# Editing a nanobody against a Porticoccus DUF1415 protein

The surface that this nanobody covered on its target, a DUF1415 domain-containing protein from Porticoccus, comprised a strand, neighbouring helices and loops. It offered a mixture of hydrophobic side chains, hydrogen-bonding groups and charges.

Target sequence: MPQTRPPSHEWVTKQVKHWLETIVVGLNLCPFAKRELVKDRIRFFVSAATNEEMLVCDLEAELERLDRDPSIETTLIIHPQVLEDFFDYQQFLIWADQVLKRMGFRGVFQIASFHPDYQFLNSVEHAPGNYTNRSPYPMLHLLREDSLANAIANYPDTDKIPERNIARLESLEPEELRALFFTARQHSEAPSDN

Starting nanobody: EVQLVESGGGLVQPGGSLRLSCAASGFTISSFYMSWVRQAPGKGLEWIGRIAKDGSTDYNPSLKSLVTISRDNSKNTLYLQMNSLRAEDTATYYCARMLEGNAGGPGYFTIWGQGTTVTVSS

Predicted starting complex, target first:
């Protein structure tokens, strides 16, 4: 079928919030994420971009918004219709960094990456550690360096968090792991007639 | 102002050695995990290794015997020593700063250099 209907922005946002609550917060993969979620300071922006140039435009606009609006602690740019192939997504991250440089935002913001098929460069496809970054949709996570520095200063052993996350995910039976992420993806398969 | 600039690439014969440099400005390299990553023509990105804030290193197991990562904090410069180079090591080599903290998980590369090209050819 050459034509598919994109999910509604409301449905996409709901799925990402569900994933954030159940996987990221529920498995304690990011210790400060719960606080930001409770304080309603995470901006969920669903991009309508269907190509990389449109996504760069959205990235630029959202970076400017984050710079101007201190009530937004962090932004998730959710882009369901572009960079669906993980290796194309991975390549795009180099361009996203060039956007930060061009805008003078290196040292001010950072971009964290999430993708349904995420695979860390030093990992095999099936490694449980990859699930820390396997989101329901491809996303760009815009982080304030000041906020990150403050979070690190107030949280002991932040350097150990990646190892702890990998160990936590490796402690799950393979069937449990797949069921958790299958449920998150299955929750995301909404009727196109929202 | 935050910048990473790689240098030291070029043409090398098989079996040769090269040392690549990555000069950082606008931040202190010892305050971050830093990585080397390469991309062969027509291929995806391949992680080579990283150096932690405390100076400890970790490498791609397939490259571990061929590479050494080091840094000179007084020059704010990261190095990649490569030995016994083969044609398959032909690639663009990038240094990258990893995400500070762990808001989004391990192994993110948020600041990239422009890359330096190494060609291994007889």
């Amino acid at each position: 079928m050459p034509q598919t209907r994109p999910p509604s922005h409301e449905w996409v946002t709901k799925q990402v919030k569900h994933w954030l609550e159940t996987i990221v917060v529920g498995l304690n993969l990011c210790p400060f994420a719960k606080r930001e979620l409770v304080k309603d300071r995470i901006r969920f922006f669903v991009s309508a971009a269907t190509n990389e140039e449109m996504l760069v435009c959205d990235l630029e606009a959202e970076l400017e918004r984050l710079d101007r609006d201190p009530s937004i602690e962090t932004t998730l740019i959710i882009h369901p219709q572009v960079l669906e192939d993980f290796f194309d997504y991975q390549q795009f991250l180099i361009w996203a960094d060039q956007v930060l440089k061009r805008m003078g935002f290196r040292g001010v913001f950072q971009i964290a990456s999430f993708h349904p098929d995420y695979q860390f460069l030093n990992s095999v496809e099936h490694a449980p550690g990859n699930y820390t970054n396997r989101s329901p949709y491809p996303m760009l996570h815009l982080l304030r360096e000041d906020s990150l520095a403050n979070a690190i200063a107030n949280y002991p052993d932040t350097d150990k968090i990646p190892e702890r996350n990998i160990a936590r995910l490796e402690s799950l039976e393979p069937e449990e792991l797949r069921a958790l992420f299958f449920t998150a993806r299955q929750h995301s398969e909404a009727p196109s007639d929202n | 102002e935050v910048q990473l600039v790689e240098s030291g690439g070029g043409l090398v014969q098989p079996g040769g050695s090269l040392r690549l440099s990555c000069a950082a400005s606008g931040f202190t390299i010892s305050s971050f995990y830093m990585s080397w990553v390469r991309q062969a023509p027509g291929k995806g990105l391949e992680w080579i290794g990283r150096i932690a804030k405390d100076g400890s290193t970790d490498y791609n197991p397939s490259l571990k015997s061929l590479v050494t990562i080091s840094r000179d904090n007084s020059k704010n410069t990261l190095y990649l020593q490569m030995n016994s180079l083969r044609a398959e090591d032909t690639a663009t080599y990038y240094c990258a700063r990893m995400l500070e903290g762990n808001a989004g998980g391990p192994g993110y590369f948020t600041i990239w250099g422009q890359g330096t090209t190494v060609t291994v050819s007889s």

Residues are numbered sequentially along each chain, not by an antibody scheme. Every structure and binding outcome described here was computed, not measured.

The nanobody's third complementarity-determining region (CDR3) lay against the target strand from Gln110 to Ser113, while its framework met target residues including Ile94, Arg106 and Leu121. Each mutant was made from the reference, the best design up to that point, and compared with it.

## Mutant 1: p.Tyr108Glu

In CDR3, Tyr108 rested against the target's Ala112, Ser113, Tyr118 and Asn133, hydrogen bonding to Asn133 and the Ser113 backbone. Replacing it with glutamate gave a predicted gain, and this mutant became the reference.

Glu108 kept those bonds and the Ala112 contact, and also bonded to the Ser113 side chain. A carboxylate probably suited this cluster of hydrogen-bond donors. Elsewhere, binder Glu100 now sat near the like-charged target Glu145.

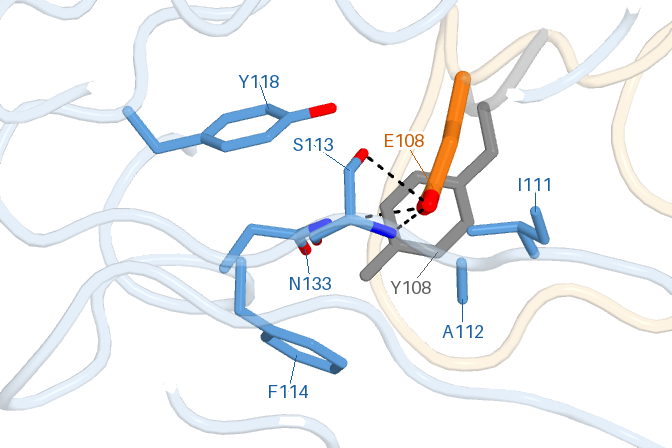
The p.Tyr108Glu edit, with the old side chain in gray, the new one in orange, and target residues including Ala112, Ser113 and Asn133 in blue. Only one of the repeated predictions is pictured each time, with dashes for its possible hydrogen bonds; some don't hold up in repeat predictions, and the text doesn't count them.

## Mutant 2: p.Gly105Leu and p.Phe109Trp

Two CDR3 residues were enlarged: Gly105, which grazed the target's Phe120 and Pro162, and Phe109, which leaned on its Leu121. The result was a predicted loss, and neither edit was kept.

Leu105 pressed against target Phe120, Pro162 and Ile166, and Trp109 still met Leu121. These contacts did not explain the loss, nor could either edit be singled out.

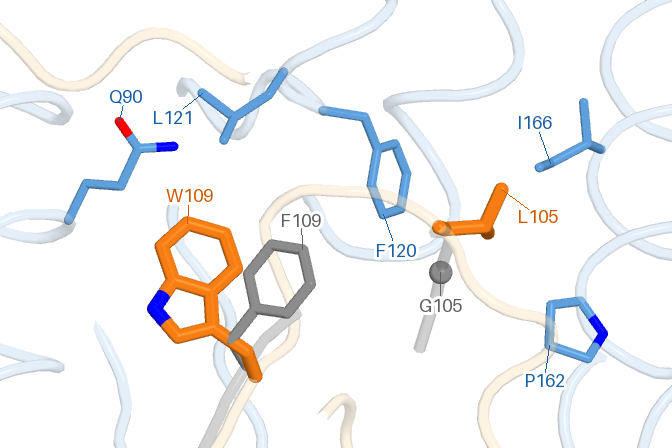
The p.Gly105Leu and p.Phe109Trp edits near target Phe120, Leu121, Pro162 and Ile166, with the old binder laid onto the new pose.

## Mutant 3: p.Glu108Thr

Threonine replaced Glu108, which touched target Ala112 and hydrogen bonded to Ser113 and Asn133. A predicted loss followed, so glutamate stayed.

Thr108 only brushed these residues and target Tyr118. Its short, branched side chain was probably unable to reach the hydrogen-bonding partners.

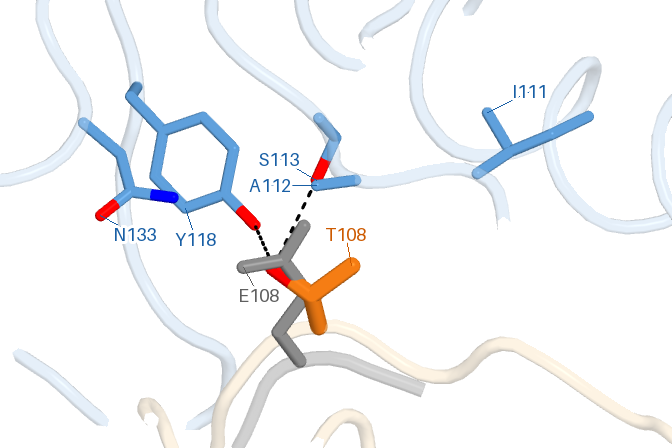
The p.Glu108Thr edit beside target Ala112, Ser113, Tyr118 and Asn133.

## Mutant 4: p.Ile111Lys

Ile111, at the end of CDR3, lay against target Arg106. Changing it to lysine caused a large predicted loss, and the reference stood.

Lys111 still contacted Arg106, but now placed a positive charge beside another, a plausible source of the penalty. Other contacts changed too: binder Tyr94 met target Ile94, and binder Glu100 lost its backbone hydrogen bond to target Gln110.

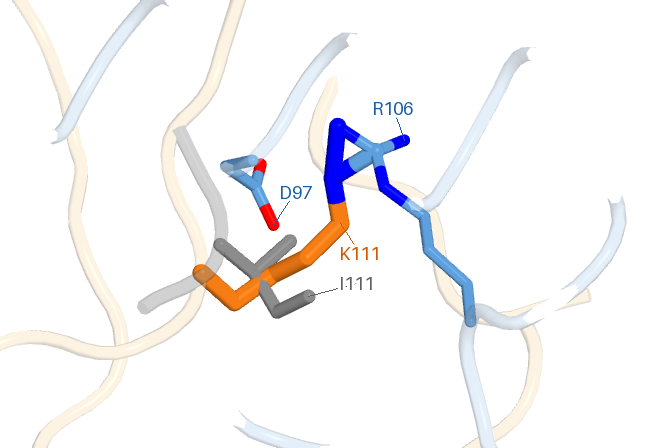
The p.Ile111Lys edit with target Asp97 and Arg106.

## Mutant 5: p.Gly104Asn

Gly104 in CDR3, which made only glancing contact with target Phe120, became asparagine. Predicted binding was essentially unchanged, and the edit was not carried forward.

The Asn104 backbone bonded to target Thr132. Meanwhile, binder Glu100 lost both its bond to target Gln110 and its close approach to Glu145. These changes may have offset one another.

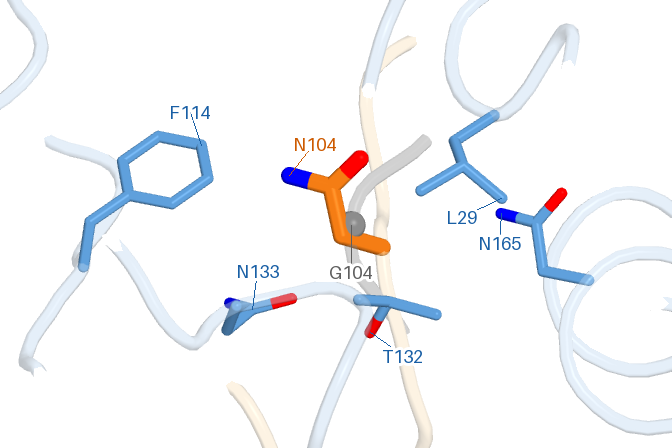
The p.Gly104Asn edit near target Thr132, Asn133 and Asn165.

## Mutant 6: p.Glu108His

Histidine took the place of Glu108, the hydrogen-bonding partner of target Ser113 and Asn133. This mutant showed a predicted loss and was set aside.

His108 bonded to Asn133 and the Ser113 backbone and touched target Phe120. Like the original tyrosine, however, it lacked the bond to the Ser113 side chain, which may explain why both ranked below glutamate.

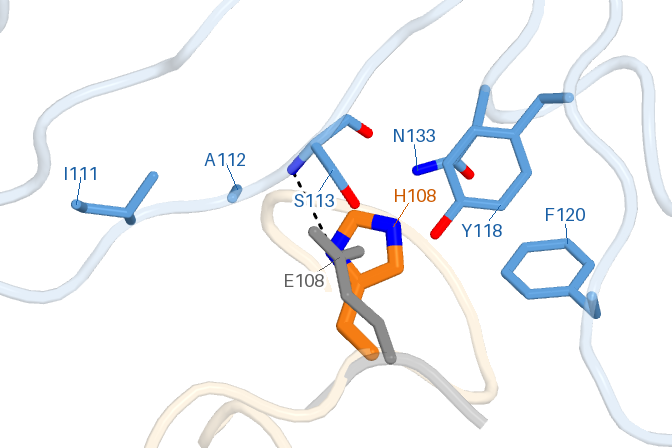
The p.Glu108His edit among target Ser113, Phe120 and Asn133.

## Mutant 7: p.Ala103Val and p.Gly104Thr

Branched side chains replaced Ala103 and Gly104 in CDR3, which scarcely reached target Ile161 and Phe120, respectively. The prediction was about neutral, leaving the reference in place.

Val103 met target Cys30, and the Thr104 backbone bonded to target Asn165. This stretch seemed to tolerate larger residues without profiting from the added contacts.

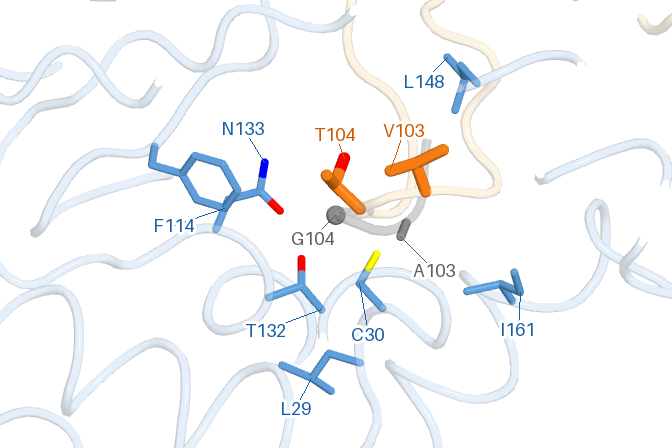
The p.Ala103Val and p.Gly104Thr edits near target Cys30, Thr132 and Ile161.

## Mutant 8: p.Arg97Tyr and p.Glu100Ser

These edits removed two CDR3 charges. Arg97 formed a salt bridge with target Glu145, while Glu100 sat near that same acid, touched target Leu148 and Ile152, and bonded through its backbone to Gln110. Together the edits produced a large predicted loss and were discarded.

Neither Tyr97 nor Ser100 held a stable contact with the target, and binder Glu108 lost its hydrogen bonds to target Ser113 and Asn133. The pair apparently loosened the wider loop, although the share due to the broken salt bridge was not isolated.

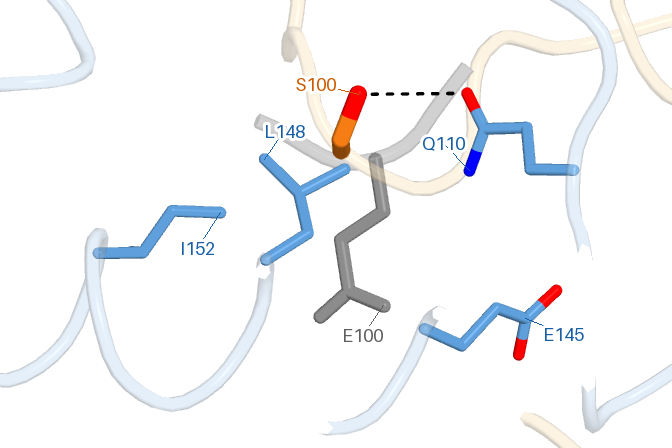
The p.Glu100Ser edit with target Gln110, Glu145, Leu148 and Ile152.

## Mutant 9: p.Glu100Leu

Here Glu100 alone was changed, at its site against target Leu148 and Ile152 and close to Glu145. Leucine brought a predicted gain and joined Glu108 in the new reference.

Leu100 preserved the backbone bond to target Gln110 and nestled against Glu145, Leu148, Ala149 and Ile152. It probably helped both by removing charge repulsion and by matching a largely nonpolar helical face.

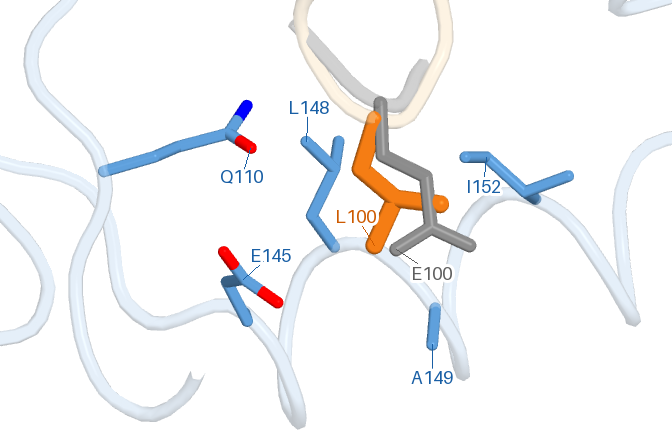
The p.Glu100Leu edit beside target Glu145, Leu148, Ala149 and Ile152.

## Mutant 10: p.Glu108Phe

Glu108, still touching target Ala112 and bonded to Ser113 and Asn133, was exchanged for phenylalanine. The predicted loss was large, and glutamate was retained.

Phe108 lay against target Tyr118, Phe120 and Asn133, but its ring had no polar group to sustain the hydrogen bonds. Aromatic packing appeared to be a poor substitute for them.

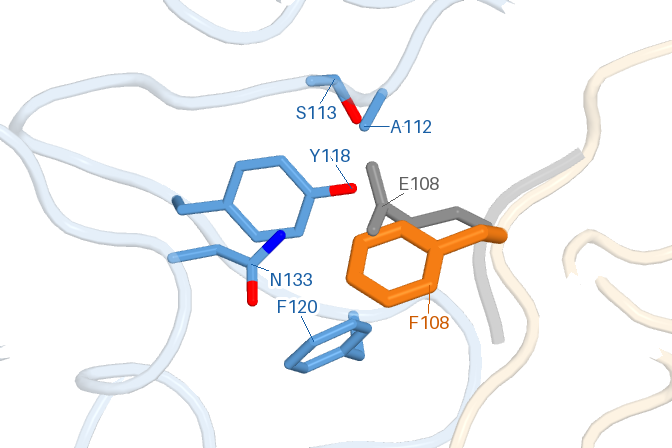
The p.Glu108Phe edit among target Ser113, Tyr118, Phe120 and Asn133.

## Mutant 11: p.Leu99Phe and p.Thr110Lys

Both edited CDR3 residues faced the target strand, with Leu99 against Gln110 and Ala112, and Thr110 against Gln110. A large predicted loss ruled out the combination.

Phe99 contacted target Gln110, Leu148 and Ile152, while Lys110 kept the Gln110 contact and bonded to the backbone of target Ile111. However, the nanobody shifted on the target. Its Leu100 lost the bond to Gln110 and the contact with Leu148, and its Pro106 left target Phe120. The added bulk of either edit, or both, may have displaced the loop.

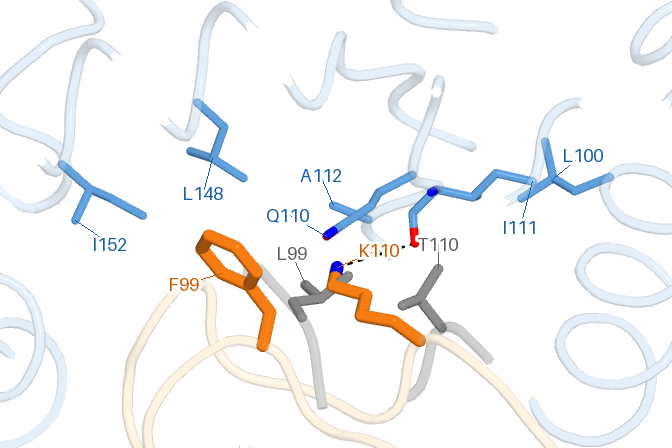
The p.Leu99Phe and p.Thr110Lys edits near target Gln110, Ile111, Leu148 and Ile152.

## Mutant 12: p.Glu108Ala

Alanine removed the carboxylate through which Glu108 engaged target Ser113 and Asn133. The truncation led to a predicted loss and was not adopted.

Ala108 merely skimmed target Tyr118, although binder Tyr33 picked up a contact with target Asp159. The missing hydrogen bonds were again the likely cause. Phenylalanine may have cost more because it also crowded a polar site with a nonpolar ring.

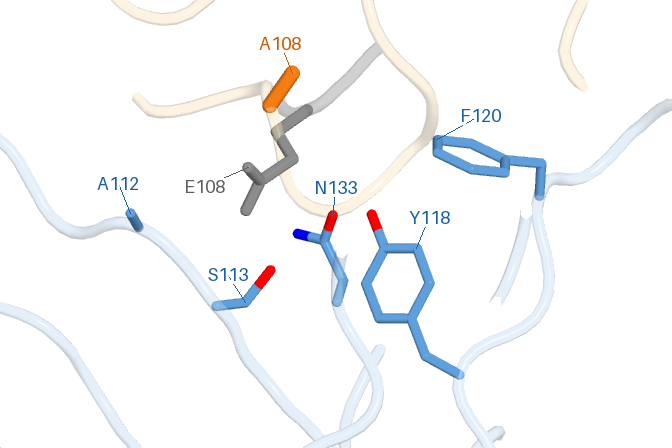
The p.Glu108Ala edit with target Ser113, Tyr118 and Asn133.

## Mutant 13: p.Leu100Arg

Arginine replaced Leu100, which covered target Glu145, Leu148, Ala149 and Ile152 and made a backbone bond to Gln110. The outcome was a predicted loss, so leucine remained.

Of those contacts, Arg100 kept only Leu148 and Ile152, and it formed no salt bridge with Glu145. The patch seemed to favor nonpolar packing even over an opposite charge.

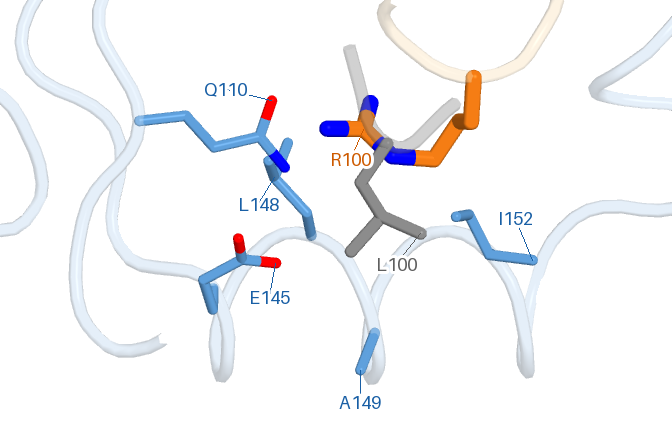
The p.Leu100Arg edit beside target Glu145, Leu148 and Ile152.

## Mutant 14: p.Leu100Ser

The same Leu100, spanning the target's helical face from Glu145 to Ile152, was shortened to serine. With a predicted loss, this mutant did not displace the reference.

Ser100 retained only the Leu148 contact. Binder Leu99 reached target Leu143, and binder Thr110 bonded to target Gln110, apparently without making up the difference. This suggested that leucine contributed its nonpolar bulk as well as its lack of charge.

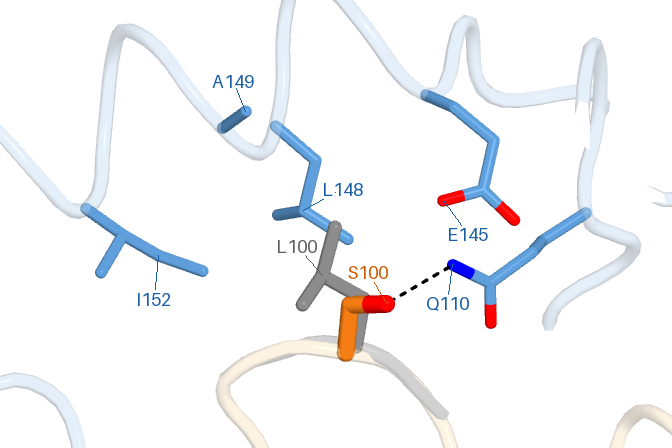
The p.Leu100Ser edit with target Gln110, Glu145, Leu148 and Ile152.

## Mutant 15: p.Gly101Leu and p.Thr110Ser

One CDR3 edit enlarged Gly101, which lightly touched target Ile152 and Thr158, and the other trimmed Thr110, which rested on target Gln110. The pair yielded a predicted gain, and both were carried forward.

Leu101 settled against target Phe32, Leu148 and Thr158, whereas Ser110 only grazed Asp97 and Gln110. The backbone of binder Ala103 bonded to target Asn165. Binder Pro106 traded its contact with target Phe120 for one with Asn122 and a backbone-to-backbone bond with Leu121, while binder Leu100 lost touch with target Ile152. Filling a hydrophobic space with Leu101 was a plausible benefit, but neither edit was tested alone.

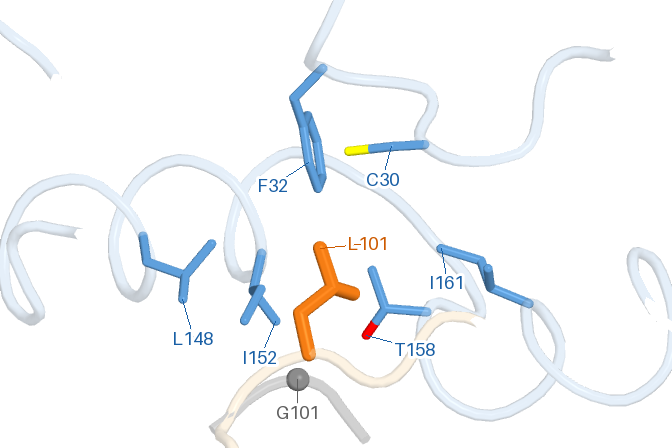
The p.Gly101Leu edit among target Phe32, Leu148, Ile152 and Thr158.

## The final design

Mutant 15 was the best overall, combining p.Glu100Leu, p.Gly101Leu, p.Tyr108Glu and p.Thr110Ser. It showed a large predicted gain over the starting nanobody, and its interface was modelled with confidence.

Final nanobody: EVQLVESGGGLVQPGGSLRLSCAASGFTISSFYMSWVRQAPGKGLEWIGRIAKDGSTDYNPSLKSLVTISRDNSKNTLYLQMNSLRAEDTATYYCARMLLLNAGGPGEFSIWGQGTTVTVSS

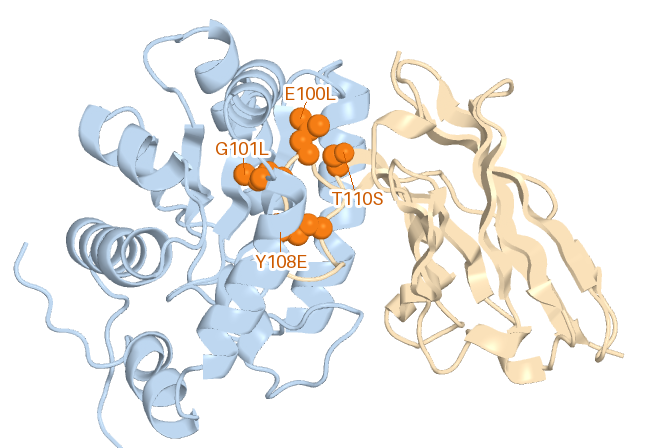
The whole final complex, with the target in pale blue, the binder in pale orange, and side chains that differ from the start as orange spheres.

## What this target wanted from a binder

The predictions favored a CDR3 that combined a polar anchor with hydrophobic packing. At binder position 108, glutamate ranked above every alternative tried, probably because it engaged target Asn133 and both the backbone and side chain of Ser113. At position 100, leucine suited the helical face around target Leu148 better than glutamate, arginine or serine. Leu101 and Ser110 were favored as a pair, while the edits at positions 103 and 104 made little difference.

The favored design also kept binder Arg97 paired with target Glu145, binder Lys53 with target Asp159, and nonpolar binder Ile111 against target Arg106. Its hydrophobic framework residues Val37, Leu45, Trp47 and Trp112 covered the target around Ile94 and Leu121, although they were never varied.

The predictions argued most strongly against phenylalanine at binder position 108, lysine at 111, tyrosine at 97 combined with serine at 100, and phenylalanine at 99 combined with lysine at 110. Enlarging positions 105 and 109 together was also disfavored, despite the extra contacts it made.